Side-chain replacements in a nanobody against a Leptospiraceae lipoprotein

The target was a lipoprotein from Leptospiraceae, or possibly one domain of it: MKYLETEQIIPSKGMSYTMYEVEGEDQIQKMMTYIPNTDEIHIYPKPPVKKLYKPELCKVIDEVVFSELWKLGEERKAAK

The starting binder was a nanobody (VHH) of 119 residues: QVQLQESGGGLVQAGGSLRLSCAASGYSFSFNYMGWYRQAPGKEREFVAAISKRGTTVYADSVKGRFTISRDNAKNTVYLQMNSLKPEDTAVYYCAAIDFSNGGGNKYWGQGTQVTVSS

A model of the two together, with the target as the first chain:
């Protein structure tokens, strides 16, 4: 597994980071978003897109960055 | 450049308490998350607790109700109050921090502090 990150700017919320767990070259297994300014975390165990566009242009991130934020997202959902 | 230094570990009787501290030094007070992991001999490192810059907390199920994480952003320090300690809490405890301020997610680790809980 490898862990990849992209970024985008969301109006009124600022920077958003999308992070992917990827099998092989481009097969998305898990997806999540993190918005630092609002502390929002959204997790997608069944990602809406299965193939990552141009994975070679993504930032490589440490697995622990993905897994820690994923765990936080799971805990926030379970708190209902 | 960034260094995380744990302190407060030691030997304690079951049912007792310890308070761990982790001070960050070097660059930046911009850590989005600070937290704690632990590793017992022969086991994988496991998540314990984390706290965001804004104060949002998360705990592993095994420590909920017994451990409390807190953070002093002015001192760039995170604390773990460990109450009702059990022998299974015996591990090396590692401080960790996640920073997004420099172009995306980066992870930093401390060197660890030993916690030993005797029965």
């Amino acid at each position: 597994m490898k862990y990849l990150e992209t970024e985008q700017i969301i109006p009124s919320k600022g920077m958003s980071y999308t992070m992917y767990e990827v099998e092989g070259e481009d097969q998305i297994q898990k997806m999540m978003t993190y918005i630092p300014n609002t502390d929002e975390i959204h997790i997608y165990p069944k990602p809406p897109v299965k193939k990552l566009y141009k994975p070679e242009l993504c930032k490589v991130i440490d697995e622990v960055v993905f897994s820690e934020l994923w765990k936080l997202g799971e805990e926030r959902k379970a708190a209902k | 450049q960034v260094q995380l230094q744990e302190s407060g570990g030691g030997l304690v009787q079951a049912g007792g308490s310890l308070r761990l501290s982790c001070a960050a030094s070097g660059y930046s007070f911009s850590f989005n998350y600070m937290g704690w992991y632990r590793q017992a001999p022969g086991k994988e490192r496991e998540f314990v607790a984390a706290i965001s810059k804004r104060g949002t907390t998360v705990y592993a199920d095994s420590v909920k109700g017994r451990f409390t994480i807190s953070r002093d952003n002015a001192k760039n320090t995170v604390y773990l109050q460990m109450n009702s300690l059990k022998p299974e809490d015996t591990a090396v405890y590692y401080c960790a921090a996640i920073d997004f301020s420099n172009g995306g997610g980066n992870k930093y680790w401390g060197q660890g502090t030993q916690v030993t809980v005797s029965s």

Residues are numbered sequentially along each chain, without an antibody numbering scheme. The site on the target comprised a helical face from V64 to R76, a loop carrying K59 and D62, and a neighboring patch that included E5, Y17, M19, Y34, P36 and D39. All structures and binding changes here were computed, and none was measured. Each mutant was compared with the parent sequence, meaning the best design up to that point.

The first mutant combined T56D in CDR2 with N106I in CDR3. T56 had hydrogen-bonded to target D39, while N106 only grazed target V65. For this mutant, the predicted affinity declined, and no reliable complex could be modelled. An aspartate beside target D39 may have been repelled, but the effects of the two replacements could not be separated.

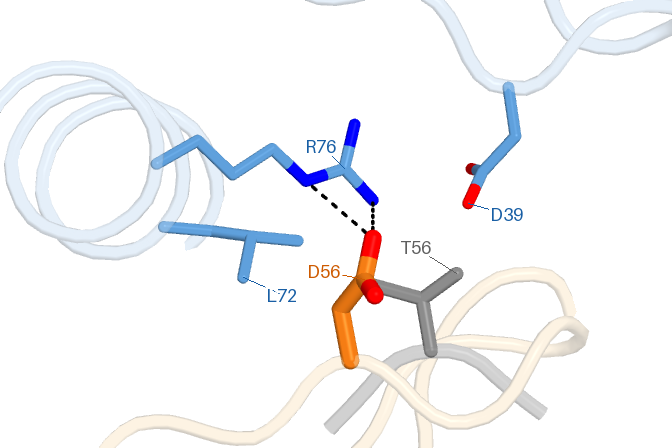
T56D is shown with the old side chain in gray, the new one in orange, and target D39, L72 and R76 in blue. Throughout, dashed lines are the polar contacts of just the one model drawn; the discussion ignores those that don't recur across predictions.

I98V shortened a CDR3 side chain that rested against target E68. Following this replacement, the complex showed impaired binding in the prediction. The binder's placement was uncertain, so looser packing against the helix was only a possible cause.

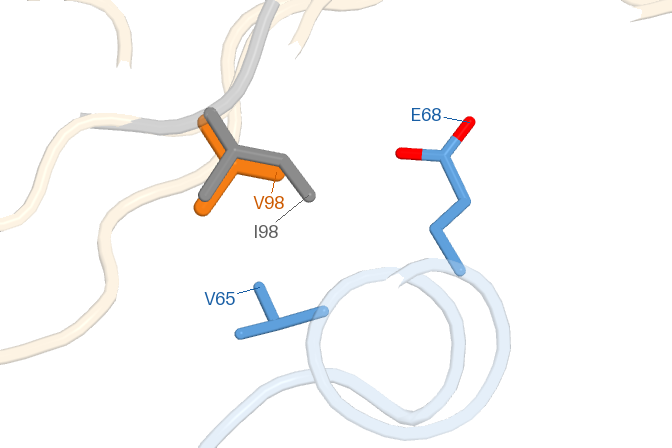
I98V is shown beside target V65 and E68.

G103W put a large ring on a CDR3 glycine whose backbone hydrogen-bonded to target K59. The computed outcome for binding was a decline, with no dependable structure. The loop may have needed the small size or backbone freedom of glycine.

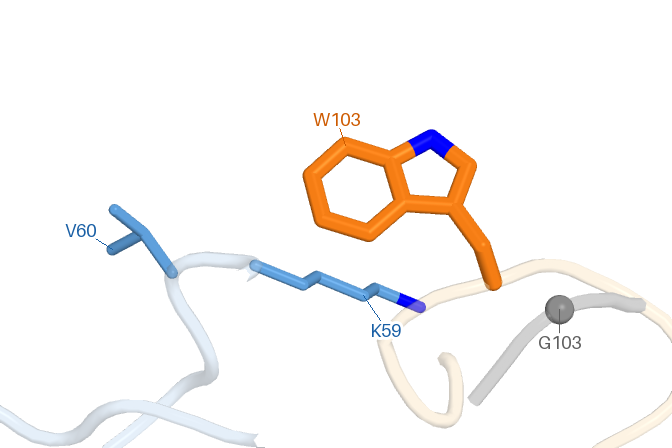
G103W is laid onto the parent sequence's pose, near target K59 and V60.

F100V replaced a CDR3 ring that lay against target Y17, M19, Y34 and L69, at a residue whose backbone also hydrogen-bonded to that Y17. In this binder, the replacement reduced predicted binding. The new contacts could not be established, but valine was probably too short to span this hydrophobic patch.

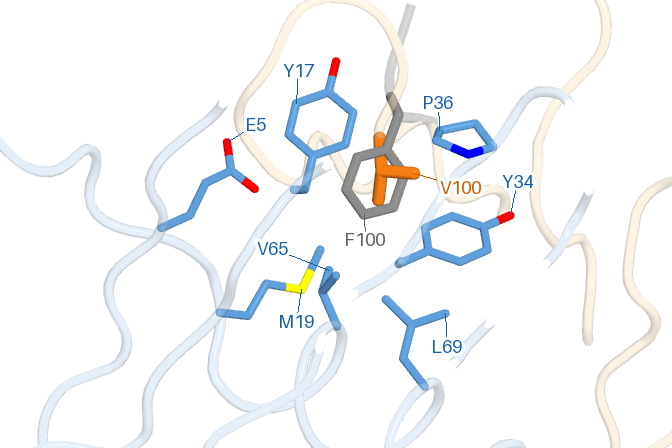
F100V is shown among target Y17, M19, Y34 and L69.

R54G in CDR2 came together with K107L in CDR3. R54 had hydrogen-bonded to the backbone of target N37 and leaned on target D39, while K107 touched target V64 and formed a salt bridge with target E68. Predicted binding under the pair was greatly improved, and this mutant became the parent sequence. G54 scarcely reached target D39, and L107 lay against target D62 and V64. Elsewhere, binder Y33 and F47 gained contact with target E68, binder Y33 lost its contacts with target Y34 and R76, and binder D61 no longer sat near the like charge of target E75. The interface seemed to have resettled broadly, and neither replacement could be credited alone.

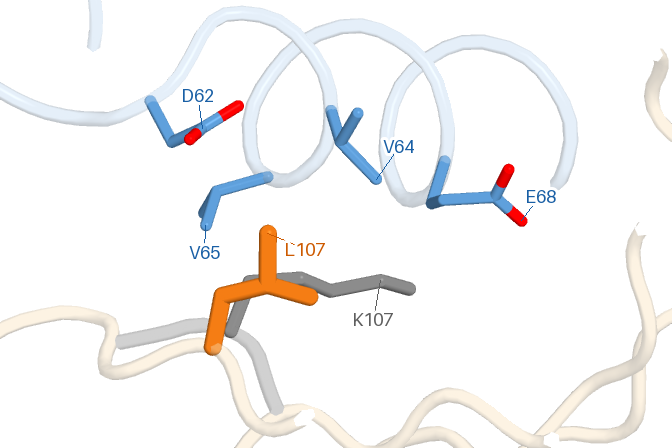
K107L is shown with target D62, V64, V65 and E68.

L107E put an acid in place of the leucine touching target D62 and V64. For this mutant, the modelled affinity declined. E107 lost the contact with target V64 and sat close to target D62, suggesting that a hydrophobic contact had been traded for charge repulsion.

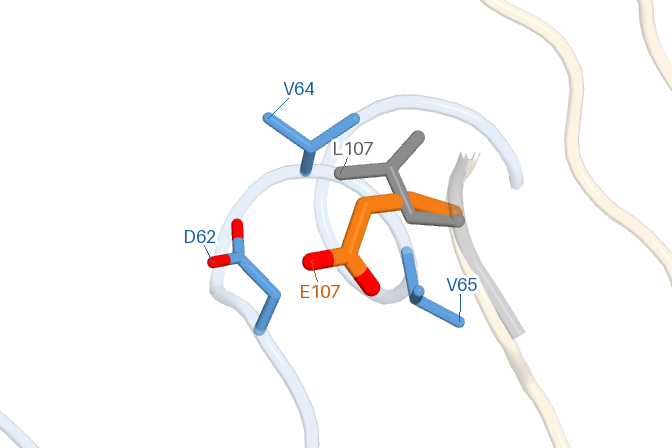
L107E is shown beside target D62, V64 and V65.

F100P removed the ring that now contacted target Y17, M19, Y34, P36 and L69. Following the replacement, predicted binding was severely impaired, and the binder could not be placed with confidence. Proline would cover little of the patch and might also have distorted CDR3.

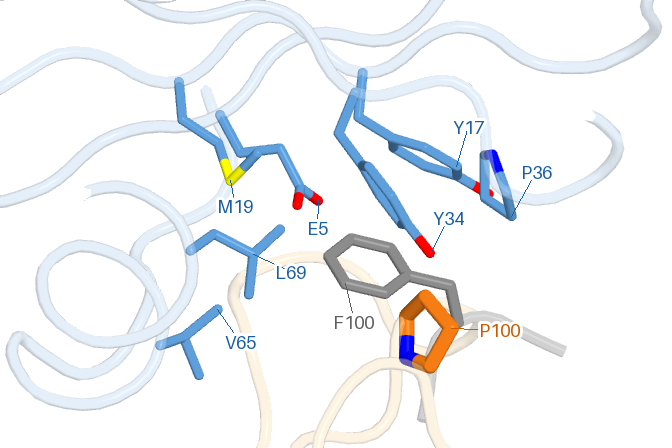
F100P is laid onto the parent sequence's pose, among target Y17, M19, Y34 and L69.

S52T added a methyl group to a CDR2 serine that touched target L72 and hydrogen-bonded to target R76. The predicted result was a decline in binding. Threonine kept the first contact but lost the hydrogen bond, perhaps because its branch turned the hydroxyl away.

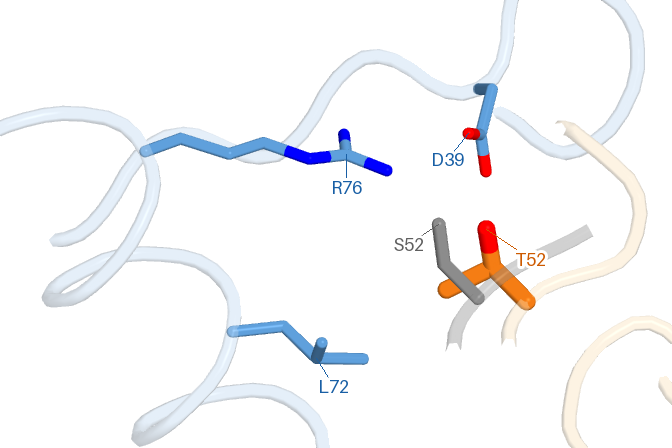
S52T is shown with target D39, L72 and R76.

N32F in CDR1 was paired with G104Y in CDR3. N32 had lain against target Y34 and hydrogen-bonded to it, and the backbone of G104 had bonded to target K59. Together the replacements sharply reduced computed binding and left no trustworthy structure. Loss of a polar partner, crowding of the loop, or both could have been responsible.

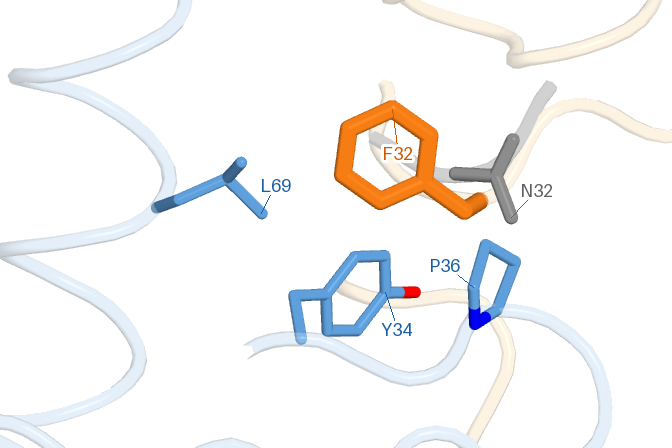
N32F is shown near target Y34, P36 and L69.

G105L added a side chain to a CDR3 glycine whose backbone hydrogen-bonded to target E5. Binding under this replacement was predicted to be impaired. Leucine reached target E5, Y17, I61 and V65, but the backbone bond disappeared, binder F100 lost target M19, and binder N32 no longer nestled against target Y34. The added contacts apparently did not repay those they displaced.

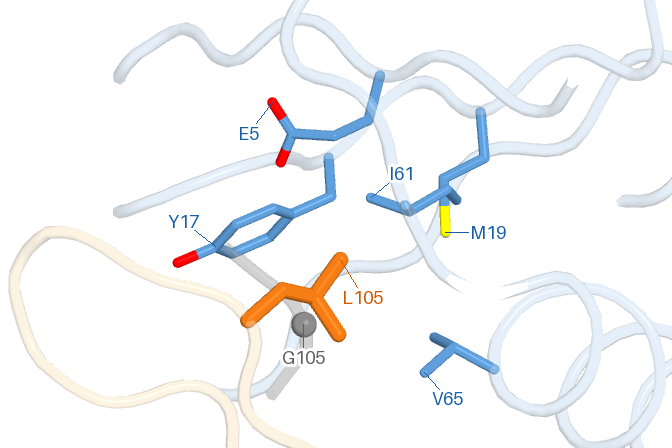
G105L is shown among target E5, Y17, I61 and V65.

T57N altered a CDR2 residue that only brushed target E75. For this mutant, the predicted affinity held about steady, and the parent sequence was kept. Asparagine made the same marginal contact, as might be expected at the rim of an interface.

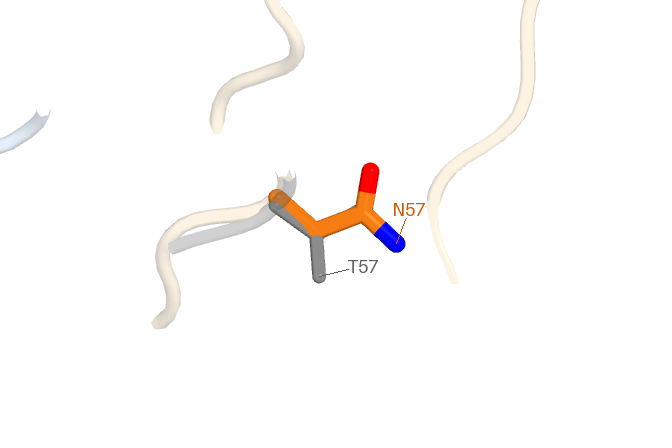
T57N is shown with no target residue near enough to draw.

F100M offered a flexible hydrophobic chain in place of the ring touching target Y17, M19, Y34, P36 and L69. Following this replacement, the modelled complex showed impaired binding. Methionine retained target Y17, Y34 and L69 but lost the others. Taken with valine and proline, this suggested that the patch needed the breadth of an aromatic ring as well as hydrophobicity.

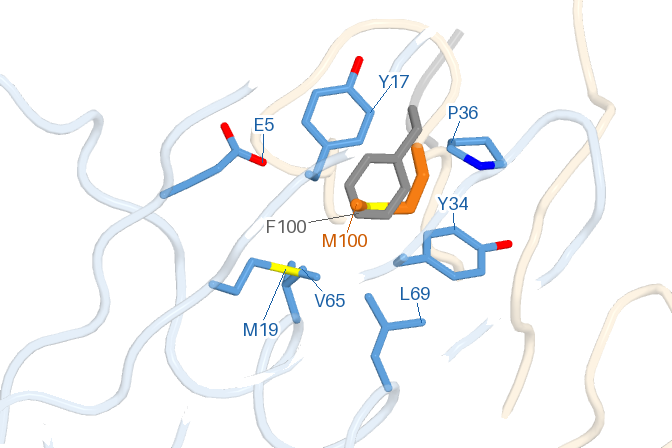
F100M is shown among target Y17, M19, Y34, P36 and L69.

N32D turned the CDR1 amide that touched and hydrogen-bonded to target Y34 into a carboxylate. The computed outcome for binding was an improvement, and the replacement was carried forward. D32 kept both interactions, while binder F100 lost contact with target P36. The contacts did not explain the gain, although a carboxylate may accept a stronger hydrogen bond from a tyrosine hydroxyl.

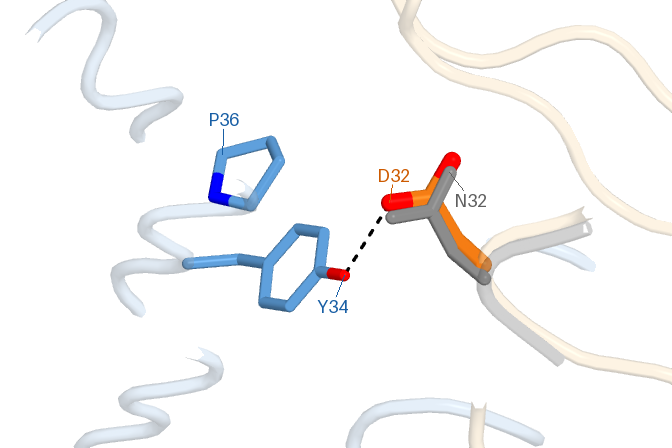
N32D is shown beside target Y34 and P36.

N106Y enlarged a CDR3 residue that lay just within reach of target K59 and V65. In this binder, it reduced predicted binding. The tyrosine settled against target K59, and nothing in the contacts accounted for the decline.

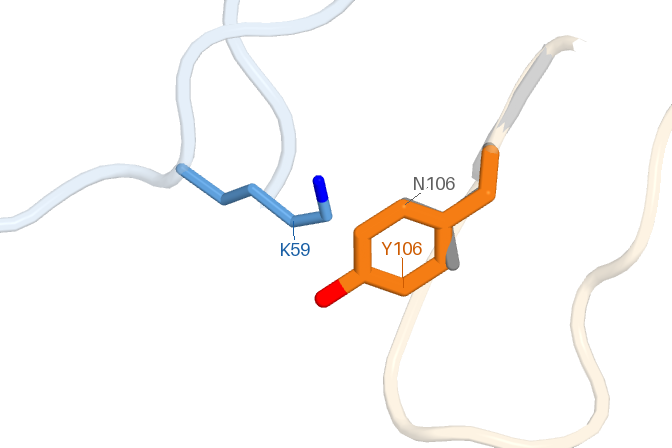
N106Y is shown beside target K59.

G103Y and L107R were made together in CDR3, where the glycine backbone had bonded to target K59 and the leucine had touched target D62 and V64. Modelled binding under the pair was greatly impaired, with no reliable arrangement of the two proteins. Either could have contributed, since bulk at 103 and a charge at 107 had each fared poorly alone.

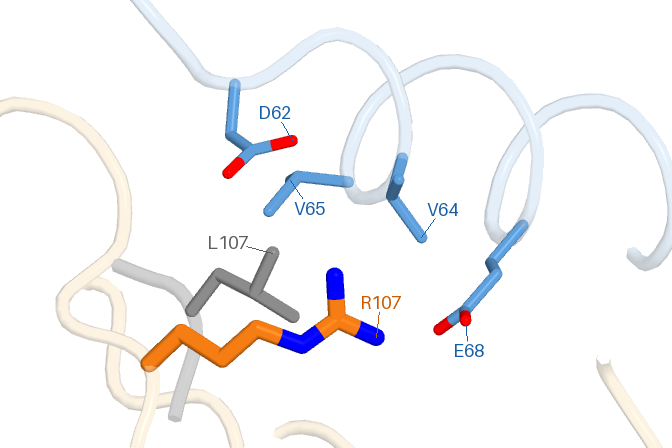
L107R is shown with target D62, V64, V65 and E68.

T56S removed a methyl group from a CDR2 threonine that now rested on target L72 and R76 and hydrogen-bonded to the latter. For this mutant, the predicted affinity improved, and it became the parent sequence. Serine kept only the hydrogen bond. Binder Y33 shifted from target E68 to target Y34 and L72, while binder A50 gained packing against target E68 and binder Y37 lost it. The smaller residue may have let its neighbors settle while preserving the hydroxyl.

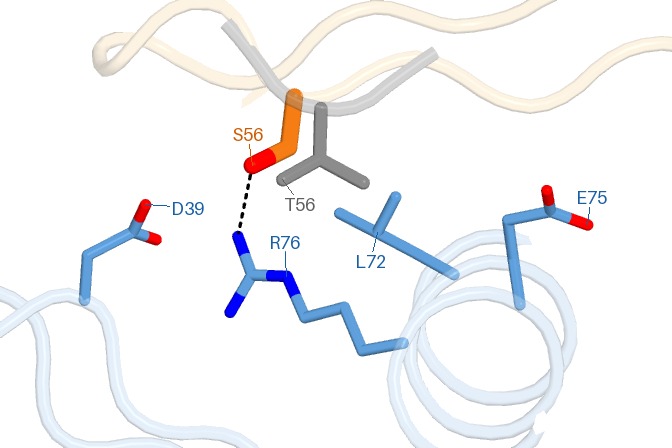
T56S is shown with target D39, L72, E75 and R76.

L107W placed an indole where leucine met target D62 and V64. Following this replacement, predicted binding was far weaker, and the binder's position was uncertain. Tryptophan was probably too bulky for a spot that accommodated leucine.

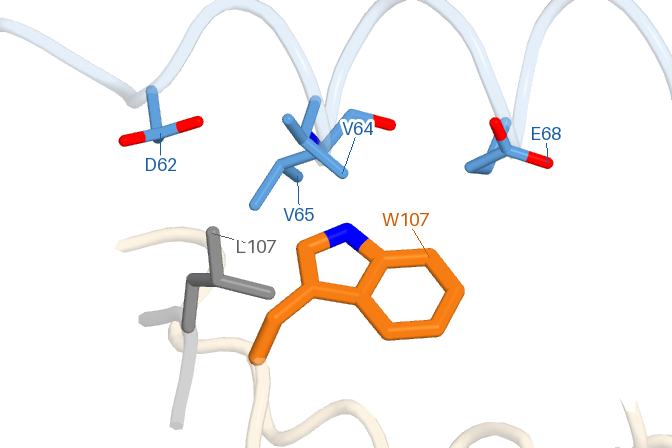
L107W is shown near target D62, V64, V65 and E68.

Y33V trimmed a CDR1 tyrosine that contacted target Y34, I41, L69 and L72. The modelled outcome was an improvement in binding, and the replacement joined the parent sequence. Valine kept target L69 and L72. Binder Y37 regained its packing against target E68, and binder S52 gained hydrogen bonds to target D39 and R76. Removing the ring may have allowed CDR2 to approach more closely.

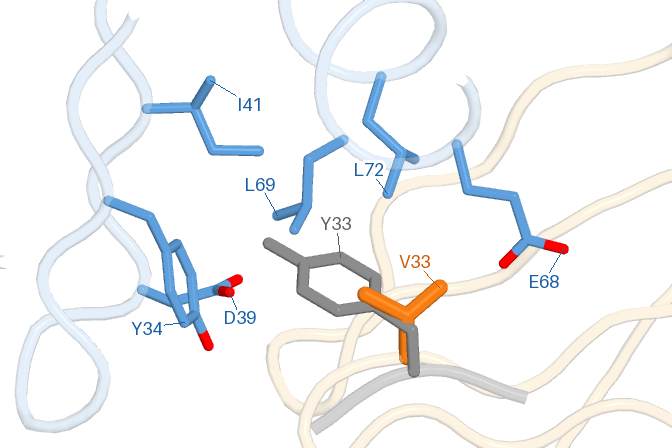
Y33V is shown among target Y34, I41, L69 and L72.

G35K introduced a long, positive side chain at a CDR1 glycine that hardly touched target E68. In this binder, it greatly reduced predicted binding. Lysine lay against target E68 without forming a salt bridge. Binder Y37 lost its packing against target V64 and E68, and binder K53 lost a hydrogen bond to the backbone of target P36. Crowding probably outweighed any attraction between the charges.

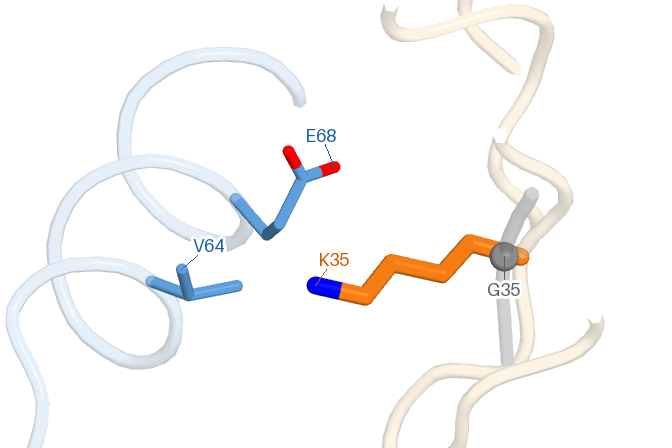
G35K is shown beside target V64 and E68.

The best design overall carried N32D, Y33V, R54G, T56S and K107L, and was predicted to bind far better than the start.

Its sequence was: QVQLQESGGGLVQAGGSLRLSCAASGYSFSFDVMGWYRQAPGKEREFVAAISKGGSTVYADSVKGRFTISRDNAKNTVYLQMNSLKPEDTAVYYCAAIDFSNGGGNLYWGQGTQVTVSS

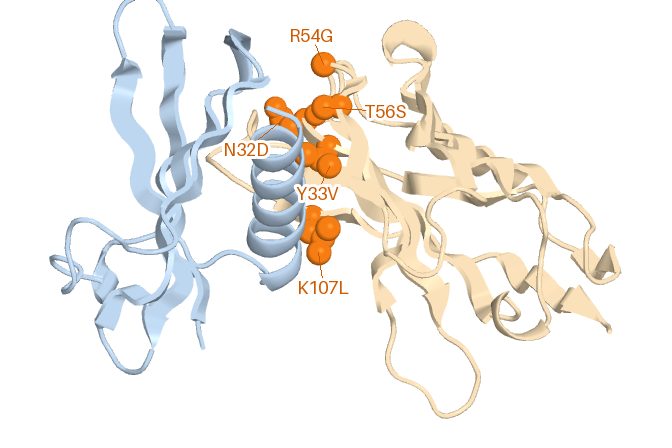
The whole final complex is shown with the target in pale blue, the binder in pale orange, and the side chains that differ from the start as orange spheres.

Against this target, the predictions favored a CDR3 with phenylalanine at 100 to cover target Y17, M19, Y34 and L69, isoleucine at 98 against the helix, and leucine at 107 beside target V64. In CDR1 they favored aspartate at 32 to bond with target Y34, and a compact hydrophobic residue at 33 against target L69 and L72. In CDR2 they favored serines at 52 and 56, offering small hydroxyl groups to the charged patch of target D39 and R76. Glycine at 54 belonged to the best design but was never tested alone. Binder Y37, F47, V58 and W109 completed the contact with the helix and were not varied.

The predictions disfavored bulky replacements for the binder's glycines at 35, 103 and 105, tyrosine at 106, an acid or a large ring at 107, and loss of the ring at 100. In general they preferred side chains that fitted without displacing their neighbors, even when a larger one touched more of the target.